# Designing a minibinder against a carrier domain

A tryptophan is the most distinctive residue of this site, offering its broad ring alongside a proline, two valines and several acidic side chains. The target is a carrier domain-containing protein from Actinomycetes, possibly one domain of it, and the binder is a 92-residue helical minibinder. Every structure and binding outcome here is computed, not measured.

Target sequence: MTAPALDDWLAEKIAGYLSVTPESVDRDRSLADYGLDSVYAVTLCGEIEDEFGLVVEPTLAWDHPTVNAMSDHLETLLGSGV

Starting binder: SKEEEFLIRKIKESLLILTKYGNLTEREAIEIFKRIVRDILNGAPIEEIVKMLRKLEEANKDSPEFVRLMSYLLYYTMKLHKRVAEARARNQ

Folding the sequences together gives this model.
Amino acid sequence: MTAPALDDWLAEKIAGYLSVTPESVDRDRSLADYGLDSVYAVTLCGEIEDEFGLVVEPTLAWDHPTVNAMSDHLETLLGSGV
Amino acid sequence: SKEEEFLIRKIKESLLILTKYGNLTEREAIEIFKRIVRDILNGAPIEEIVKMLRKLEEANKDSPEFVRLMSYLLYYTMKLHKRVAEARARNQ
Repeated sequence: MTAPALDDWLAEKIAGYLSVTPESVDRDRSLADYGLDSVYAVTLCGEIEDEFGLVVEPTLAWDHPTVNAMSDHLETLLGSGV
Repeated sequence: SKEEEFLIRKIKESLLILTKYGNLTEREAIEIFKRIVRDILNGAPIEEIVKMLRKLEEANKDSPEFVRLMSYLLYYTMKLHKRVAEARARNQ
């Protein structure tokens, strides 16, 4: 089984937090503009740790505030391997 | 435990940093810190603690840096709560 694309996985999680469909999530729109709160943002960090084995800063959603920016950052972390 | 002491210290530090970015005095920060730790040690559900922190965040929502740094406070609070809950379950 291939892993789901990271941006698709993120869009699904964020859509769930916002109670919208994943297709309605604009992957270049700021998550703060959608009203993502800090509890969901911190929860997402825990889910990333659980799913991918990545320890991320709790400020992830503010520092990389779109699905695509977050995906790019996480891909960099996964690709470094160190 | 050492991990609990570390997390307690990080919660306090996170609250004190927040006083620099929003409508929160150091006195208020210390009072909130003490309440968080007391409530966790007394077994309060995480939802009650998170509800209080959401109110703090909402009161400061016009400061983007305050809202961003709330993530550290939430992260360490949730970690401490989980570790205390696990320790209680193990010791029953």

The starting design is our current lead. From its helix 3, V50, R54 and E57 meet the target's D37, S38 and V39. From helix 4, V67, R68, S71, Y72, L74 and Y75 cover a patch running from target V39 and V42 across P58 to W62.

## R68V and Y75F

How would binding shift if the binder took on R68V and Y75F?

Prediction: It would likely weaken. Valine cannot keep binder R68's salt bridge to target D63, and phenylalanine removes the hydroxyl from a ring resting on target V42 and P58. The variant has no reliable pose, so neither loss can be singled out.

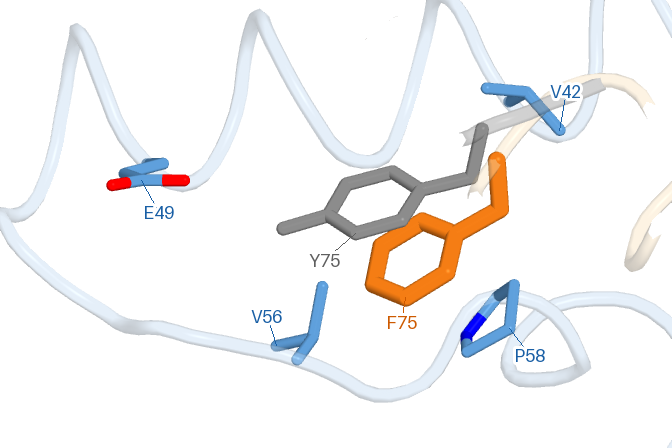
Y75F near target V42, E49 and P58, with the old side chain gray, the new one orange and target residues blue. In every panel, a dashed line is a polar contact in that particular model; the text follows the consensus of the predictions, so the two can differ.

## Y72M and L74K

How should the Y72M, L74K variant rank against the current lead?

Prediction: Far below it. Binder Y72 hydrogen-bonds to target E57, while binder L74 lies against target S38 and V39. No dependable complex emerges, but losing that bond and placing a charge beside a valine are both plausible costs.

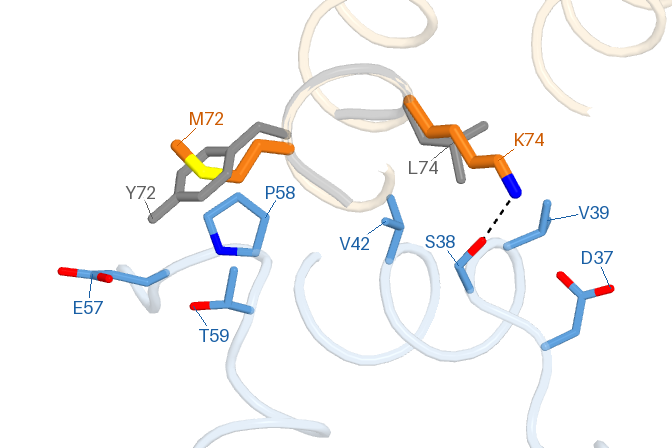
Y72M and L74K with target S38, V39, E57 and P58.

## V50A and S71K

How does the V50A, S71K variant stack up on binding?

Prediction: Well behind the current lead, with its placement uncertain. Alanine shortens the side chain touching target V39. Lysine replaces a small serine bonded to the backbone of target P58, and may be too long and charged for that spot.

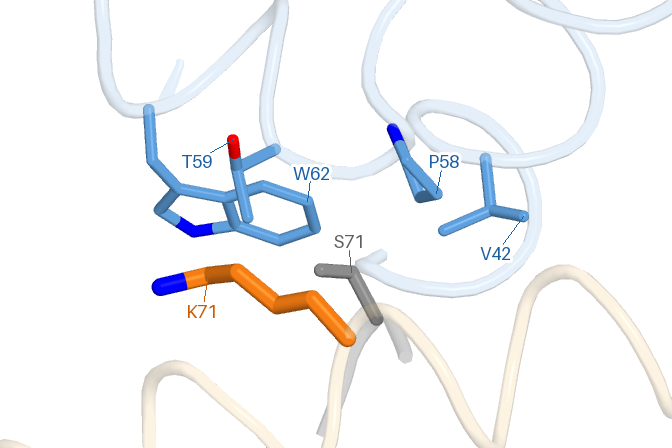
S71K beside target V42, P58, T59 and W62.

## S71L

Could S71L give the binder a tighter hold?

Prediction: Yes, a tighter hold. Leucine gives up the backbone hydrogen bond, keeps touching target P58 and W62, and adds S38, V42 and T59. Filling this largely nonpolar hollow seems worth more than the bond. Elsewhere, binder M78 reaches target V42 and binder K82 pairs with target D50, while binder V67 and R68 leave the tryptophan. This variant becomes the current lead.

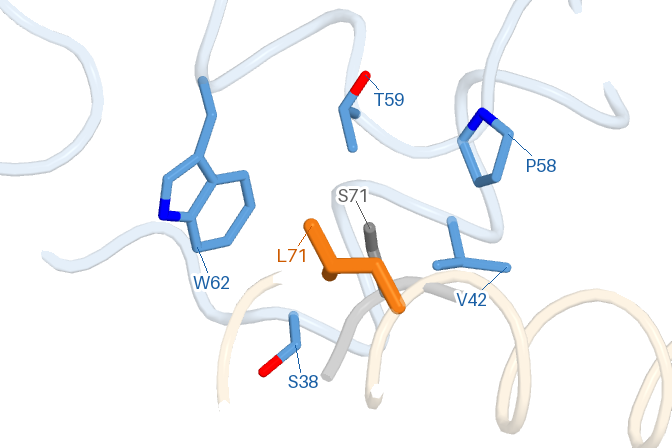
S71L among target S38, V42, P58, T59 and W62.

## M78W, K79S and K82S

What would M78W, K79S and K82S do to binding?

Prediction: It would likely weaken sharply. The serines remove salt bridges to target E49 and D50, and tryptophan adds bulk where methionine meets target V42. Lost charge pairing or crowding could be responsible; there is no trustworthy pose to tell us.

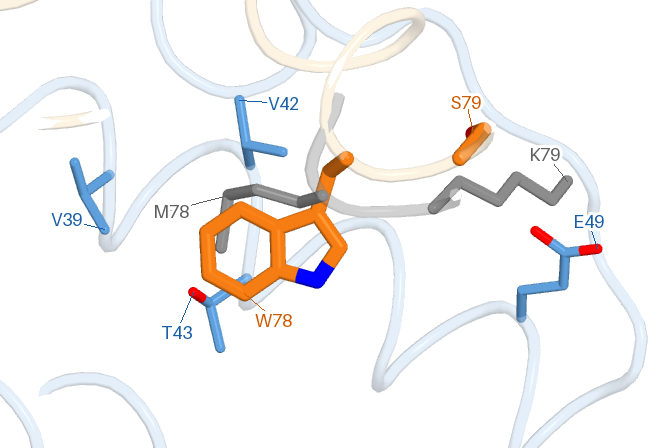
M78W and K79S near target V42, T43 and E49.

## R68M and Y75I

Where should the R68M, Y75I variant rank?

Prediction: Far below the current lead, and without a convincing bound arrangement. Methionine lacks the charge that pairs with target D63, and branched isoleucine may cover target V42 and P58 less well than a flat ring.

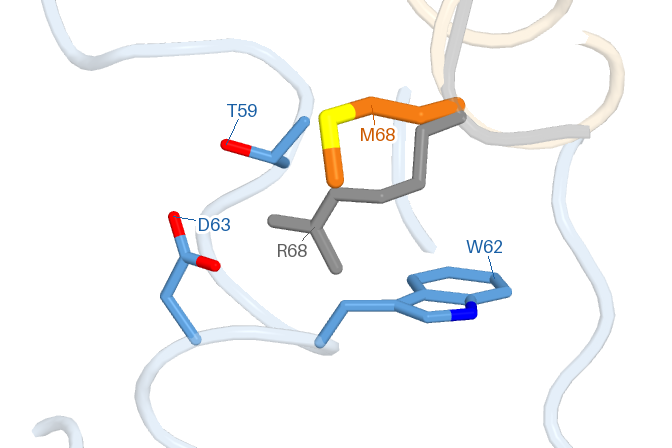
R68M laid onto the earlier design's pose, beside target T59, W62 and D63.

## Y75W

How does Y75W compare with the current lead?

Prediction: Roughly level. Tryptophan keeps target V42 and P58 and extends to C45, G46 and E49, but binder L71 loses touch with the proline. The gain and loss may cancel, and tyrosine stays.

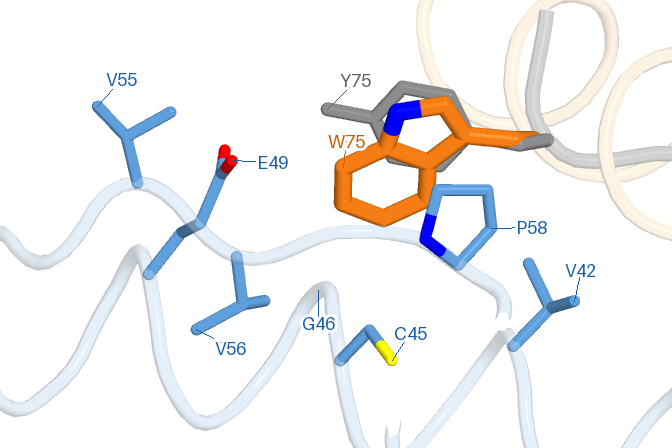
Y75W against target V42, C45, G46, E49 and P58.

## L71F and Y72M

Could L71F and Y72M tighten the hold?

Prediction: No, a much looser hold, with no settled pose. Phenylalanine may overfill the hollow beside target W62, while methionine forfeits the hydrogen bond to target E57. Y72M has now appeared in two poor variants, though never alone.

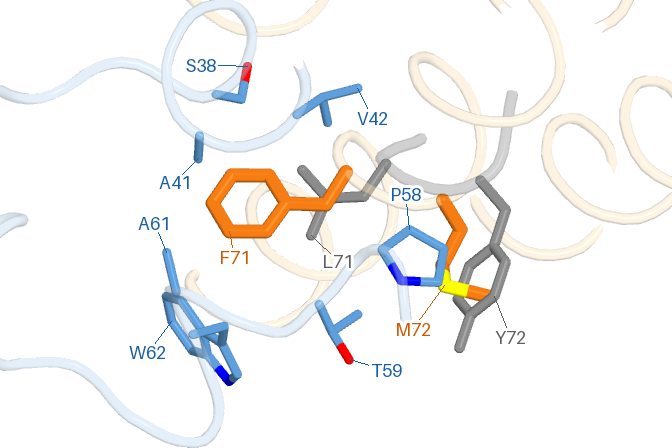
L71F and Y72M near target V42, P58, T59 and W62.

## V50F and K82R

How would binding respond to V50F and K82R?

Prediction: It would probably strengthen. Binder V50 only grazes target V39, whereas phenylalanine rests against it. Arginine preserves the salt bridge to target D50, and binder L74 gains contact with target V42. Fuller cover of the valines is a likely reason, though either mutation may contribute. Both join the current lead.

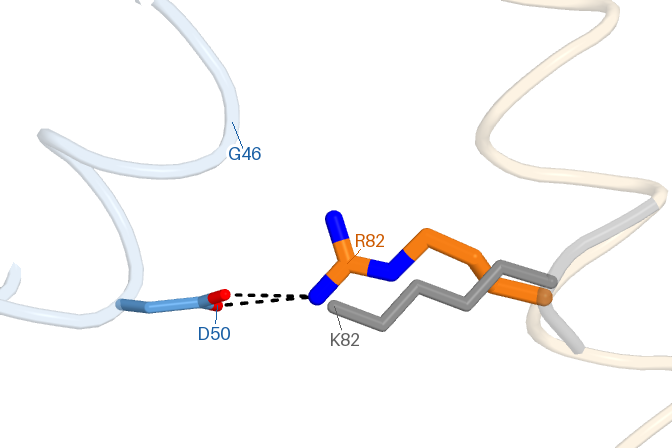
K82R beside target G46 and D50.

## F50Y and Y75T

How should we rank the F50Y, Y75T variant?

Prediction: Below the current lead. Binder Y50 still meets target V39. Binder T75 keeps only target P58, losing V42 and the hydrogen bond that tyrosine now makes to E49. The contacts point toward the threonine, without clearing F50Y.

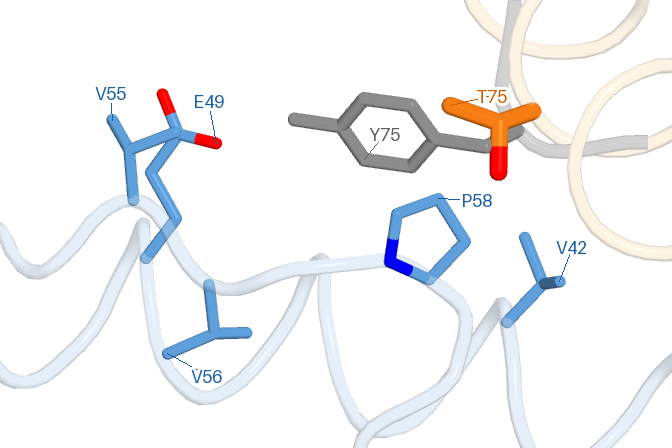
Y75T with target V42, E49 and P58.

## R68K and Y75L

How does the R68K, Y75L variant stack up?

Prediction: Behind the current lead. Lysine keeps arginine's charge, yet loses its contacts with target T59 and D63. Leucine covers target V42 and P58 but cannot hydrogen-bond to E49, and binder L74 slips off target V39. Similar chemistry need not preserve geometry.

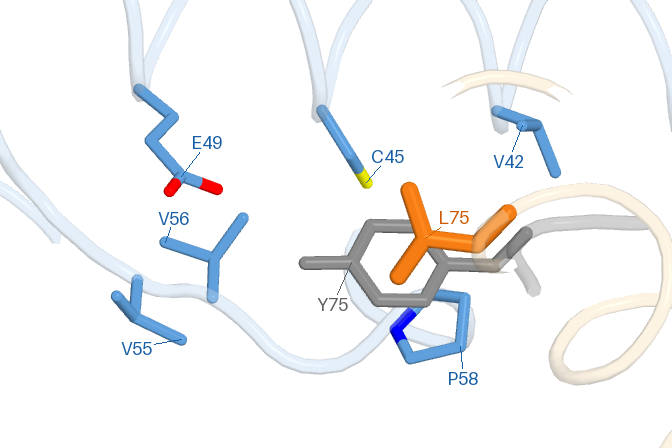
Y75L near target V42, E49 and P58.

## K51A

Could K51A give a tighter hold?

Prediction: No, the hold stays similar. Neither side chain at this helix 3 position steadily touches the target, and the mutation is left behind.

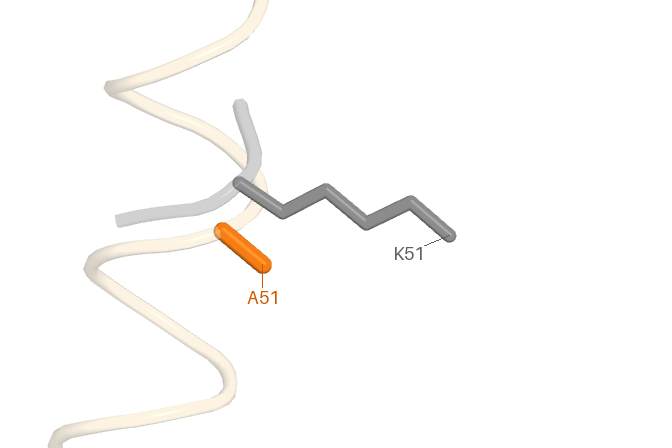
K51A, with no target residue close enough to draw.

## K12L

How would binding shift with K12L?

Prediction: It would probably not shift. This position lies on helix 1, outside the interface before and after, and the current lead keeps its lysine.

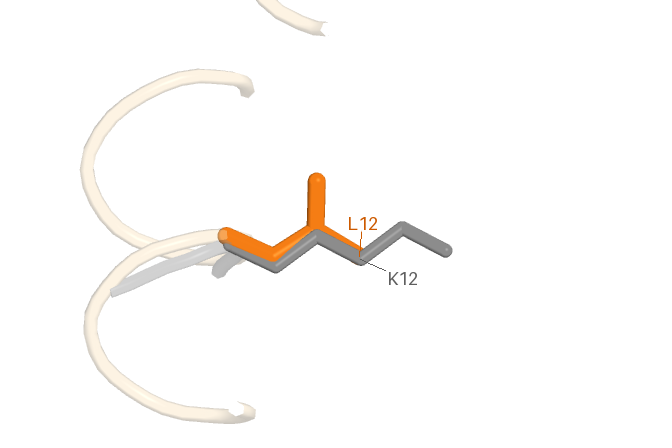
K12L, with no target residue nearby.

## P45E

Where does the P45E variant rank?

Prediction: Level with the current lead. Trading a rigid loop proline for a charged glutamate neither makes nor breaks a lasting target contact. Proline stays.

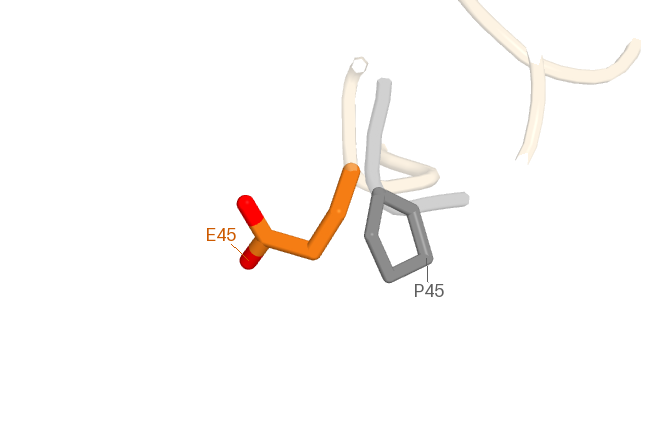
P45E, with the target too distant to appear.

## A44V, M52F and R68Y

How does the A44V, M52F, R68Y variant compare on binding?

Prediction: Ahead of the current lead. Binder positions 44, in a loop, and 52, on helix 3, remain outside the interface. Binder Y68 keeps target T59, swaps the D63 salt bridge for a hydrogen bond, and adds contact with W62. That meeting of aromatic rings is the likeliest explanation, although it is not tested alone. All three mutations carry forward.

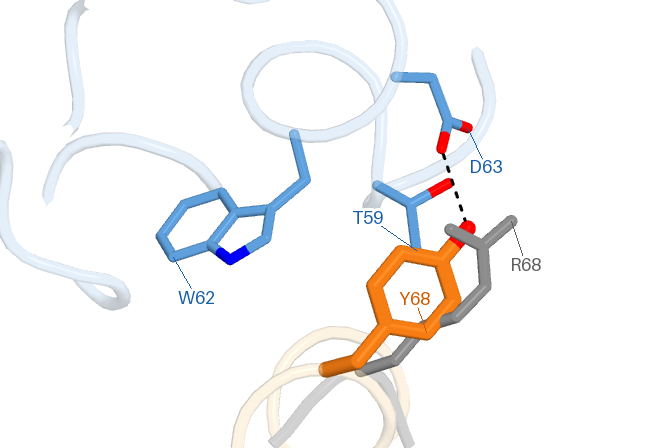
R68Y beside target T59, W62 and D63.

## M70S and R83A

Could M70S and R83A tighten the binder's grip?

Prediction: Yes, a tighter hold. Neither helix 4 position steadily touches the target, before or after. Binder Y75 gains packing against target E49, but the contacts do not explain how these mutations help. The variant becomes the current lead.

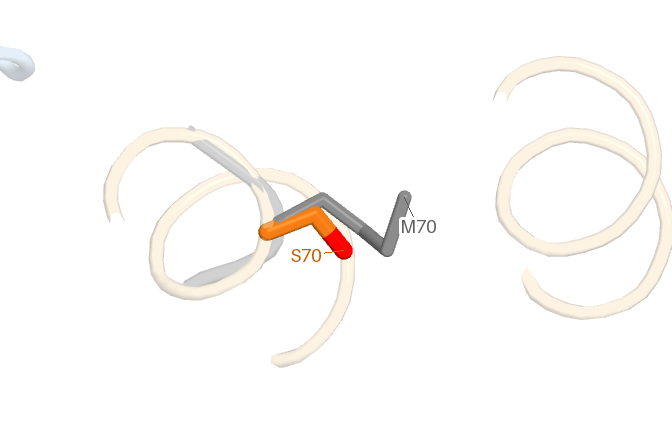
M70S, with no target residue within drawing range.

## L71Q

How would binding change if the binder took on L71Q?

Prediction: It would likely weaken greatly. Glutamine keeps most of leucine's neighbours and even hydrogen-bonds to target S38, but it loses target V42, and binder L74 leaves target V39. The new bond apparently cannot repay the lost packing and the burial of a polar amide.

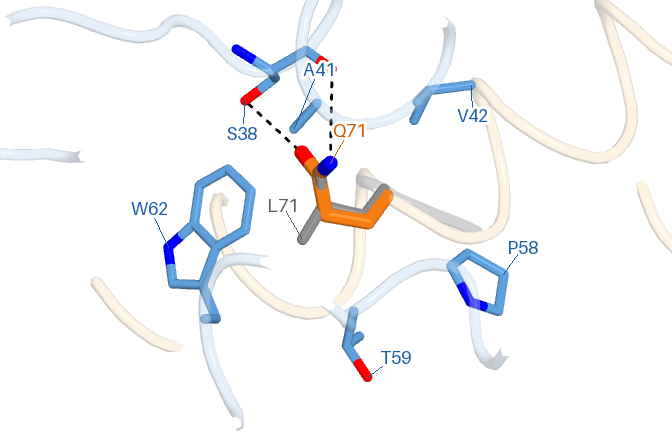
L71Q among target S38, V42, P58 and W62.

## E57H and L74M

How should the E57H, L74M variant rank?

Prediction: Far below the current lead. Histidine touches target S38 without the hydrogen bond that binder E57 makes, and methionine keeps target S38 and V39 but misses V42. Binder Y75 also parts from target E49, suggesting that the disturbance spreads along the interface.

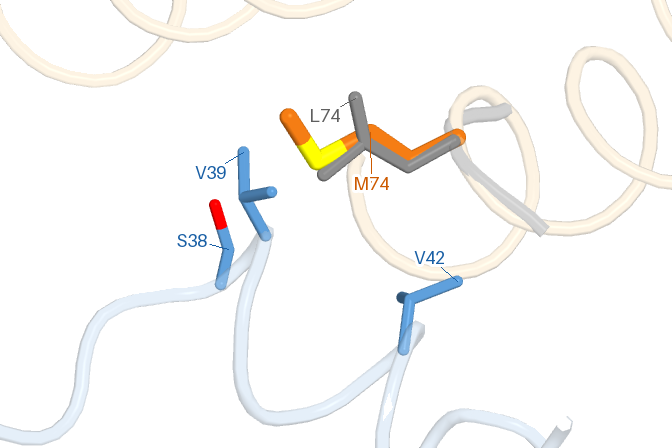
L74M beside target S38, V39 and V42.

## What this target wants

The best design carries A44V, V50F, M52F, R68Y, M70S, S71L, K82R and R83A. It is predicted to bind far better than the start, through a confidently modelled interface.

Final binder: SKEEEFLIRKIKESLLILTKYGNLTEREAIEIFKRIVRDILNGVPIEEIFKFLRKLEEANKDSPEFVYLSLYLLYYTMKLHRAVAEARARNQ

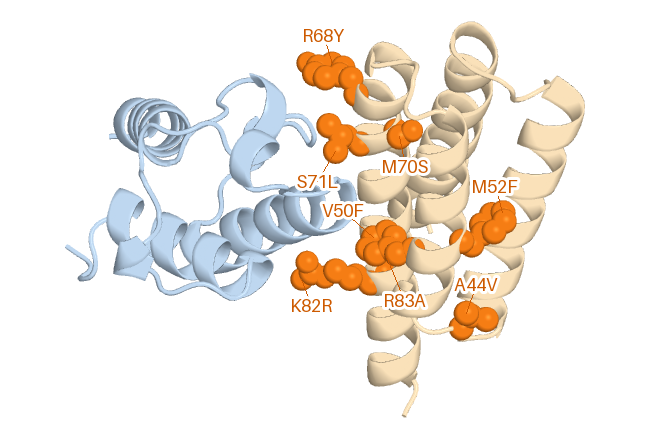
The whole final complex, with the target pale blue, the binder pale orange and side chains that differ from the start as orange spheres.

The predictions favor a nonpolar centre built on binder helix 4. The clearest preference is at position 71, where leucine, between target V42, P58 and W62, outdoes both serine and glutamine. Binder F50, L74 and M78 complete the cover over target V39 and V42.

Around that centre, they favor rings that both pack and hydrogen-bond: binder Y68, Y72 and Y75 pair with target D63, E57 and E49, respectively, and tryptophan does about as well at 75. At the rim, binder R54, K79 and R82 offer positive charges to target D37, E49 and D50, while binder E57 bonds to target S38.

The predictions disfavor polar or charged side chains at binder positions 71 and 74, losing the rings at 72 and 75, and stripping the charges from 79 and 82. Apart from position 71, these warnings rest on combined mutations, so each is an inference.